The target is a TetR family transcriptional regulator from Archaeoglobales, possibly just one domain of it: MDSLFKKKLDRLVEIIEEDDLPFKSKDFKLGLLYGYYWAFIELFFSRKPNEEEKRDFVKYIENLKFKA

The starting binder is a nanobody (VHH) of 126 residues: QVQLVESGGGLVQAGGSLRLSCAASGRTSDIASMGWFRQAQGKEREFVATITLRFGIEYYTNSVKGRFTISRDDATNTVYLQMNSLKPEDTAIYYCAALVVRPYGSPPRGGYPYYWGQGTQVTVSS

Predicted structure:
């Protein structure tokens, strides 16, 4: 994964972890991250992600652990 | 602000299909993505699917891949969830969500950039 994308994802995860969310489950938090990250990329870079970027995101999500 | 109204829920037999709709109104030009979450009785709300509104980038939770399809109608600010091959485990209240993202502003906090509908019940009988 490109280091700039990883830094952005890590920052978004930190923000989600710091928020007083109504639900704490991994599935809820992942849903917020899914909507946020790709919408941000779309707006910031004005392009679709390539297949490698999509695969890298899936790997990031599969290894992601939210604090309890 | 943004208001979301879900429709299309109901009772259906296992193996059946339903199509949910979510109509957005208000300051809809600021919406960057829309999606669906669901909440079964006694459980926390979980992600189902999302779609970005510029390029239509879709993501699905694993349990619905191949069965559910999210789509959009840009002219009406409406997103749809086509639910096929429904299972009793899909029984839940389905909530529409809309996200506002500012490309050059501060990162969002809490649930502030997400707006939620009131939900529509989907019940799948065996």
């Amino acid at each position: 994964m490109d280091s700039l994308f990883k830094k952005k994802l890590d920052r978004l995860v930190e923000i989600i972890e710091e928020d007083d969310l109504p639900f704490k489950s991994k599935d809820f938090k992942l849903g917020l991250l899914y909507g946020y990250y790709w919408a941000f990329i779309e707006l910031f870079f004005s392009r679709k992600p390539n297949e490698e970027e999509k695969r890298d995101f899936v790997k990031y999500i599969e290894n992601l652990k939210f604090k309890a | 602000q943004v208001q979301l109204v879900e429709s299309g829920g109901g009772l259906v037999q296992a193996g059946g299909s339903l199509r949910l709709s979510c109509a957005a109104s208000g300051r809809t030009s600021d919406i960057a993505s829309m999606g669906w979450f669901r909440q079964a009785q006694g459980k926390e709300r979980e992600f189902v699917a999302t779609i970005t509104l510029r390029f239509g980038i879709e993501y699905y939770t694993n349990s619905v891949k191949g069965r559910f399809t999210i789509s959009r109608d840009d002219a009406t600010n409406t997103v749809y969830l086509q639910m096929n091959s429904l299972k009793p485990e899909d029984t839940a209240i389905y909530y529409c969500a809309a996200l506002v993202v500012r490309p050059y502003g501060s990162p969002p906090r809490g649930g502030y950039p997400y707006y939620w509908g009131q939900g529509t019940q989907v019940t799948v009988s065996s």

The site is largely helical, with aromatic side chains such as the target's F28, Y34, Y36 and W38 surrounding its small G35, and the acidic E42 near a loop running from S46 to P49. The binder's framework covers the target's F23 and F28, CDR2 meets its W38, E42 and that loop, and CDR3 lies across its Y36. Numbering is sequential along each chain, rather than by an antibody scheme. Every structure and outcome here is computed, and none is measured. Each trial mutates the baseline, the best design so far.

Trial 1 makes S33L, T50V and Y59F, and the predicted binding verdict is much worse. Each mutation removes a hydroxyl. In the baseline, binder S33 hydrogen-bonds to the backbone of target G35, binder Y59 hydrogen-bonds to target W38, and binder T50 only grazes the surface. The variant has no reliable pose, so the damage cannot be traced to one change.

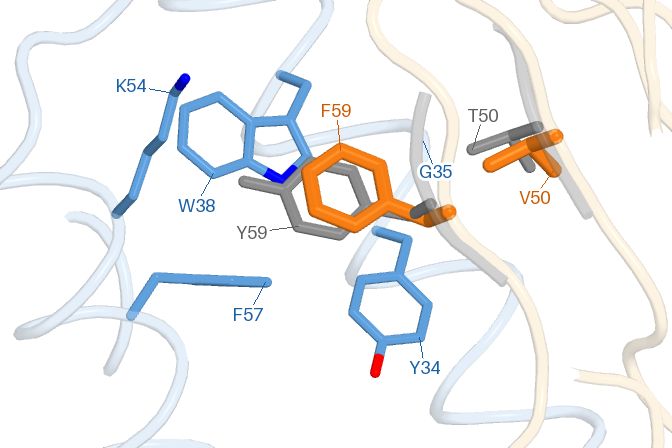
Y59F and T50V near target Y34, G35, W38 and F57, with old side chains gray, new ones orange and target residues blue. Each close-up shows one of several predicted models, with close polar atoms joined by dashes; the text counts only contacts that most of the models share.

Trial 2 combines T52I and V101I, which our model suggests greatly hinder recognition of the target. Binder T52 hydrogen-bonds to target E42, something isoleucine's side chain cannot do, while binder V101 rests against target Y36, F40 and L43. Lost polarity or added bulk could be responsible, but no trustworthy pose emerges to tell us.

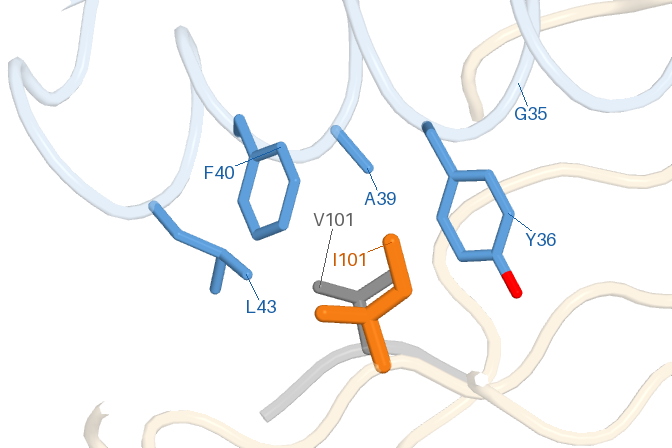
V101I beside target Y36, A39, F40 and L43.

Trial 3 brings V101K and Y112L, and the bottom line is improved predicted binding. Binder Y112 had no consistent contact, whereas leucine nestles against target I15, L32 and Y36 and hydrogen-bonds through its backbone to target D19. Binder P113 also gains a backbone bond to target Y36. These gains plausibly outweigh the packing that position 101 gives up on becoming lysine. Both mutations enter the baseline.

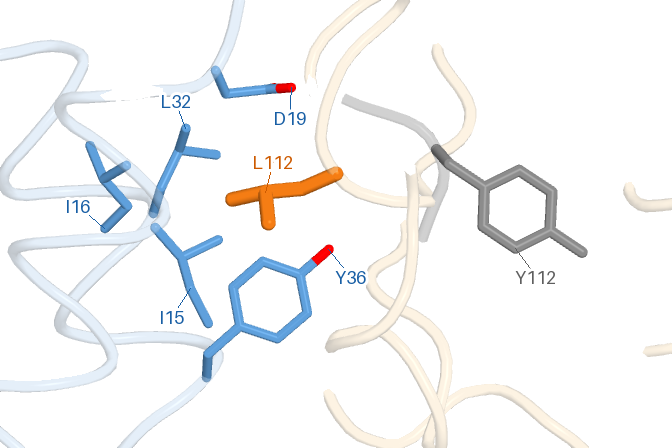
Y112L among target I15, D19, L32 and Y36.

In trial 4, L53M, F55G and L99W are predicted to be detrimental to binding. Glycine at binder 55 keeps the backbone bond to target E42 but has no ring to lay against target S46, R47 and K48. Tryptophan at 99 reaches target L32, while position 53 stays marginal. The pose shifts and binder G111 and L112 lose their bonds to target D19, so the extra reach may come at a price.

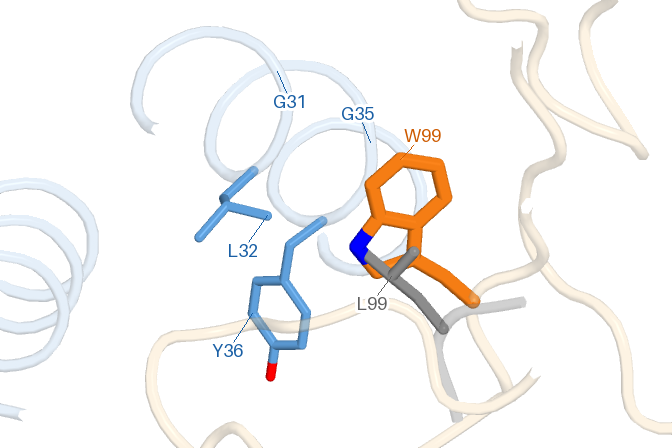
L99W beside target G31, L32, G35 and Y36.

For S33T, T52I and F55Y in trial 5, the computed verdict is far weaker binding. No dependable pose remains. As in trial 2, binder 52 loses the hydroxyl that bonds to target E42, making it a suspect, though the changes at 33 and 55 cannot be cleared.

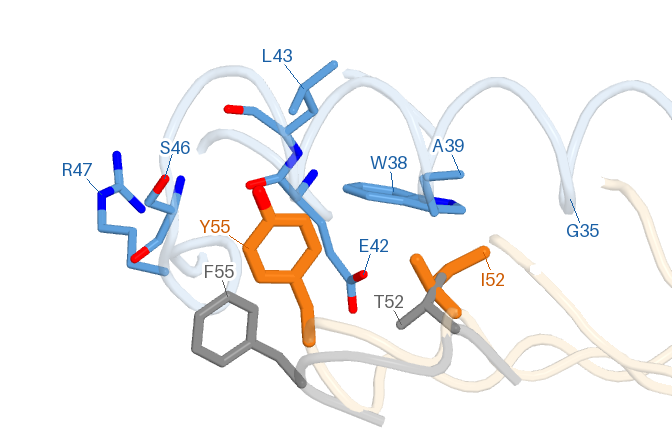
F55Y and T52I laid onto the earlier design's pose, near target W38, E42, S46 and R47.

Trial 6 tests A32M and Y114I, and our model suggests they hinder recognition. Both old residues only brush the target. Methionine now meets target Y36 and A39, and isoleucine meets target L32. The contacts do not explain the decline, a reminder that more contact need not mean a better fit.

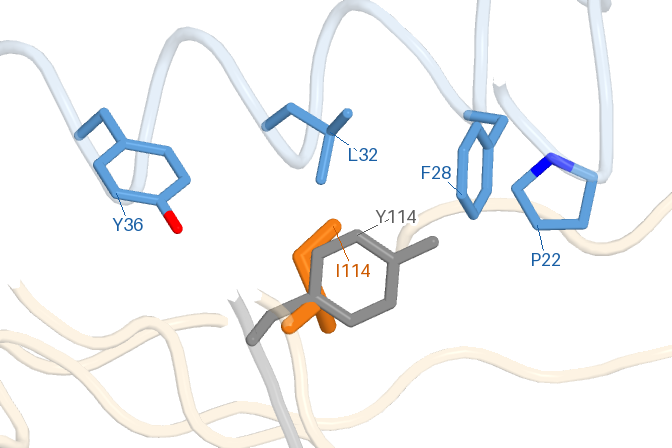
Y114I near target P22, F28, L32 and Y36.

The bottom line on trial 7, with S33H, F55Y and I57L, is poorer predicted binding. Tyrosine at binder 55 keeps the ring contacts and adds hydrogen bonds to the backbone of target S46 and R47. However, histidine at 33 touches target G35 without serine's hydrogen bond, and leucine at 57 loses contact with target E42. Binder R54 and P113 also lose backbone bonds, so the losses may mask a useful gain.

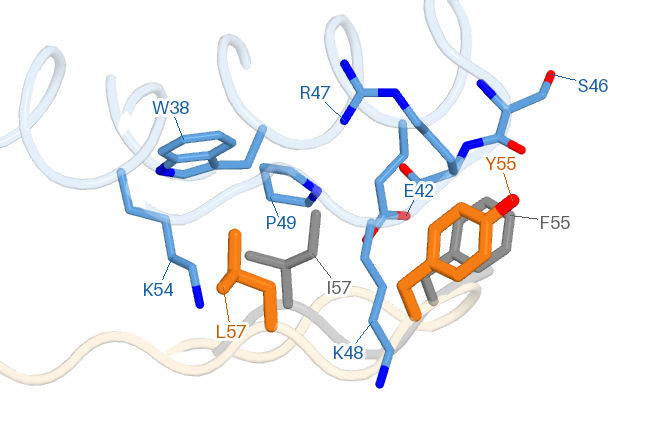
F55Y and I57L beside target W38, E42 and the S46 to P49 loop.

In trial 8, T52I, F55Y and Y114R are expected to be strongly detrimental. The model cannot place this variant with confidence. Binder Y114 had only light contact to lose, and the recurring T52I again removes a hydrogen-bond partner for target E42, though it is not tested alone.

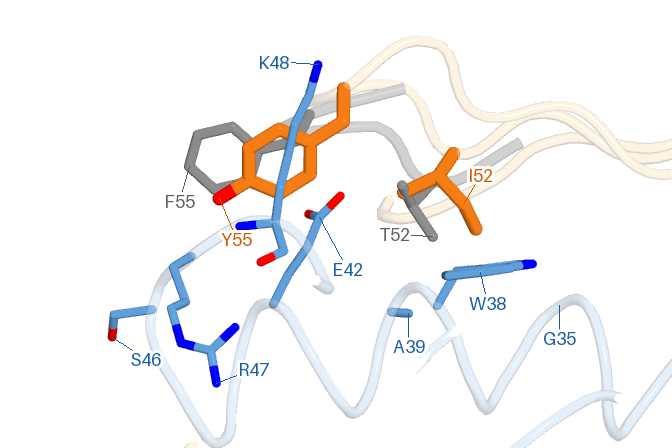
F55Y and T52I near target W38, E42, S46 and R47.

Trial 9 introduces T52L, F55P and P103E, and the predicted verdict is sharply worsened binding, with no credible pose. Binder P103 had no lasting contact, but both CDR2 residues engaged target E42. Leucine lacks threonine's hydroxyl, and proline has neither an aromatic ring nor a backbone NH to donate, so the pair probably undermines the hold on that glutamate.

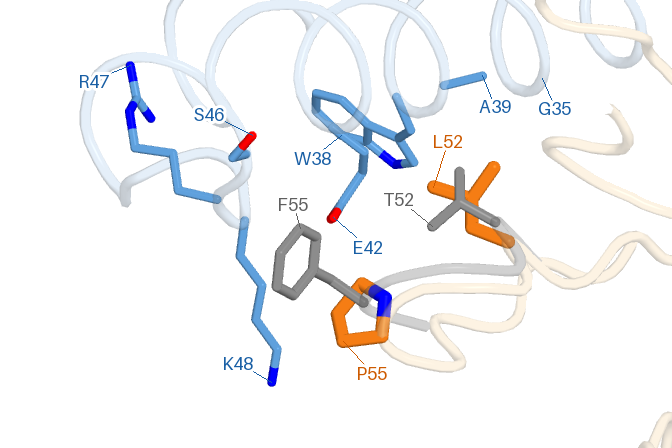
F55P and T52L near target W38, E42, S46 and K48.

Trial 10 makes Y59F, L99P and R102K, which our model suggests enhance recognition. Binder Y59 in this baseline touches target Y34 and F57, and phenylalanine adds W38, a good match for an aromatic cluster. Y59F was also in trial 1, so it is tolerated in at least some company. Proline at 99 keeps contact with target Y36 and may stiffen CDR3, while position 102 makes no regular contact either way. Binder E46 also no longer sits near the like-charged target D27. All three mutations carry forward, with the credit undivided.

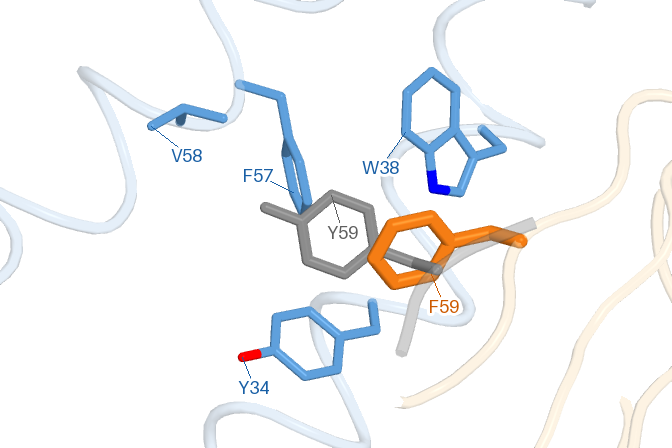
Y59F among target Y34, W38 and F57.

For V100I, Y104M and Y114W in trial 11, the bottom line is far poorer predicted binding. In the baseline, binder V100 makes a backbone bond to target Y36, and binder Y114 now lies against target L32 and Y36, hydrogen-bonding to the L32 backbone. Binder Y104 is peripheral. Larger residues at 100 and 114 might disturb this arrangement, but without a reliable pose that remains a guess.

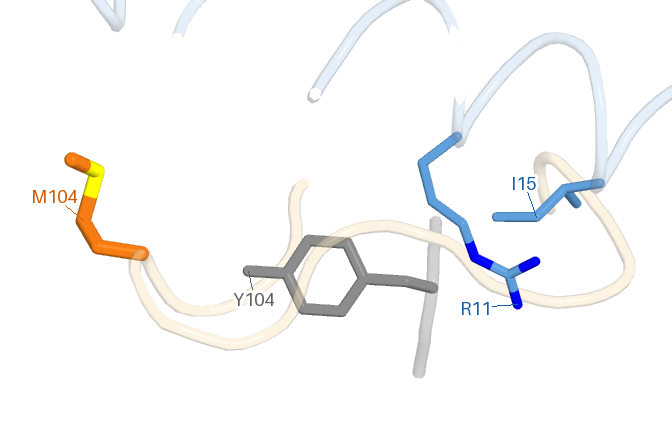
Y104M laid onto the earlier design's pose, near target R11 and I15.

In trial 12, T52S, P99M and V100Y are predicted to be highly detrimental. Serine at binder 52 retains a hydroxyl yet loses the bond to target E42 and only skims target W38, hinting that threonine's methyl group helps position it. Tyrosine at 100 loses the backbone bond to target Y36. Methionine at 99 spreads onto target L32 and G35, evidently without compensating.

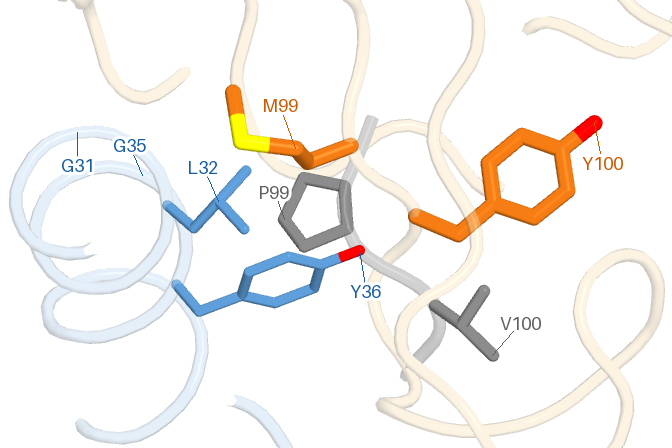
P99M and V100Y beside target L32, G35 and Y36.

Trial 13 combines F55Y, Y104P and P113I, and the computed binding verdict is improved. Tyrosine at binder 55 drops the contact with target K48 but hydrogen-bonds to the backbone of target S46, as in trial 7. Isoleucine at 113 preserves proline's packing and backbone bond with target Y36. Proline at 104 hardly meets the target, but neighboring G105 gains a backbone bond to target R11, and binder L53 gains one to target E42. The added bonds plausibly explain the gain, and all three mutations join the baseline.

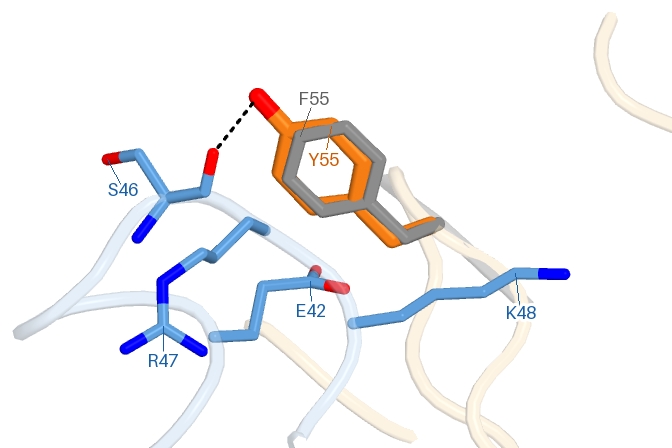
F55Y beside target E42, S46, R47 and K48.

Trial 14 tests S33P and I113V, and our model suggests they severely hinder recognition. Proline at binder 33 presses on target G35 and A39, which serine only grazed. The shorter valine at 113 keeps its backbone bond to target Y36 but loses the packing. The pose shifts and binder E46 returns near target D27, so crowding at one position or a gap at the other may unseat the binder.

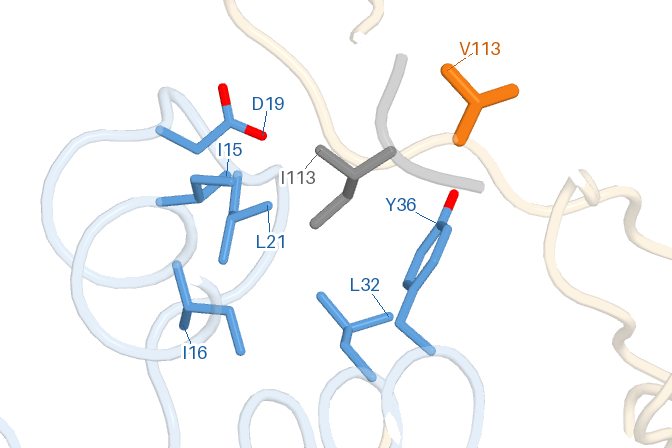
I113V near target I16, L21, L32 and Y36.

The bottom line on P103G, I113R and Y114K in trial 15 is much poorer predicted binding. No convincing pose is found. Binder I113 and Y114 both lay against target Y36, a largely nonpolar surface likely to suit two positive charges badly. Glycine replaces a proline with little contact and may also loosen the loop.

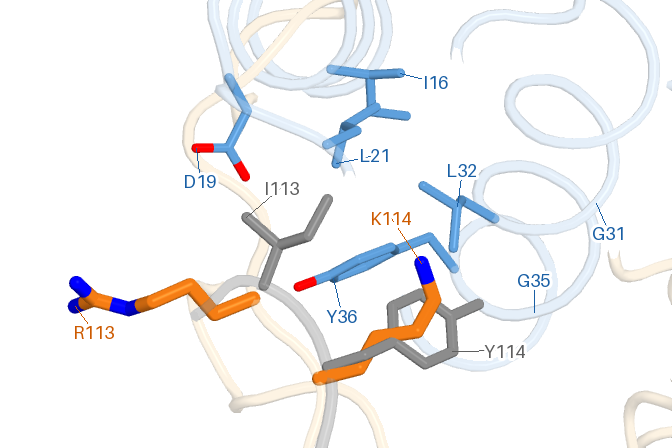
Y114K and I113R laid onto the earlier design's pose, near target D19, L32 and Y36.

In trial 16, F59L and G105T are expected to be detrimental. Leucine at binder 59 still meets target Y34 and W38 but no longer reaches target F57. Threonine at 105 loses the backbone bond to target R11, perhaps because that bond needs a conformation that comes easily to glycine.

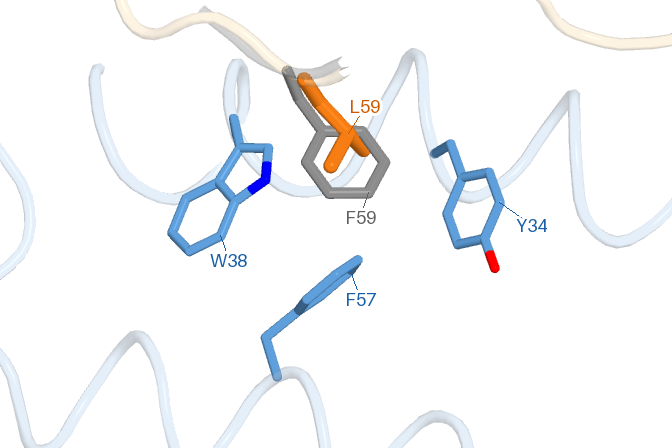
F59L among target Y34, W38 and F57.

For P99L and G105W in trial 17, the predicted verdict is far worse binding. Leucine restores the starting residue at binder 99 and touches target G35 and Y36, just as proline does. Tryptophan at 105 finds target F40 but loses the bond to target R11, and binder F37 and R45 lose packing with target L32 and F28. Either the bulky ring or the loss of proline's rigidity could be responsible.

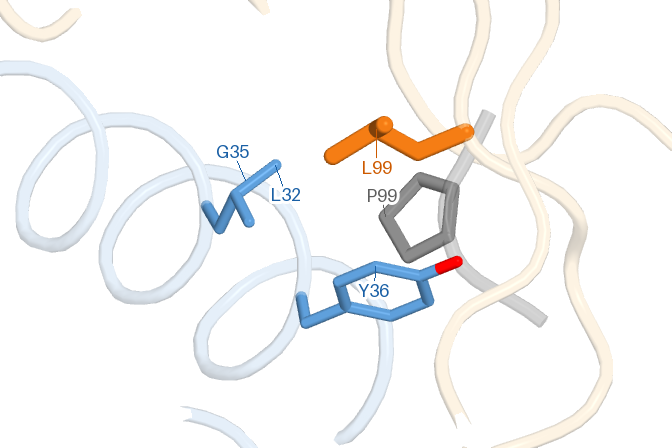
P99L beside target L32, G35 and Y36.

The best design is the one from trial 13, carrying F55Y, Y59F, L99P, V101K, R102K, Y104P, Y112L and P113I. It is predicted to bind far better than the start, with a confidently modelled interface: QVQLVESGGGLVQAGGSLRLSCAASGRTSDIASMGWFRQAQGKEREFVATITLRYGIEFYTNSVKGRFTISRDDATNTVYLQMNSLKPEDTAIYYCAAPVKKPPGSPPRGGLIYYWGQGTQVTVSS

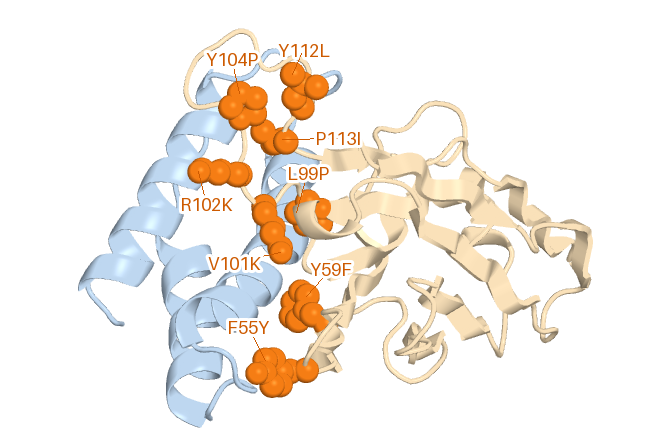
The final complex, with the target pale blue, the binder pale orange and side chains that differ from the start as orange spheres.

The predictions favor a binder that holds several neighboring patches, although these mutations came in groups and individual roles are inferred. Binder framework residues F37, R45, F47 and W116 supply broad side chains across target F23, F28, L32 and Y34. Around target E42, the model favors threonine at binder 52, backbone bonds from 53 to 55, and an aromatic ring at 55, with tyrosine also bonding to target S46. Binder I57 and F59 give target W38 nonpolar partners.

In CDR3, the predictions favor compact proline and valine at 99 and 100, with isoleucine and tyrosine at 113 and 114, all gathered around target Y36. Glycine at 105 allows a backbone bond to target R11, and binder R109 forms a salt bridge with target E18.

Every variant that replaces binder S33, T52, V100, G105 or Y114 is predicted to bind less well, so these are best left alone. The predictions also argue against charges at 113 and 114, stripping the ring from 55 or 59, and adding bulk at the expense of existing hydrogen bonds.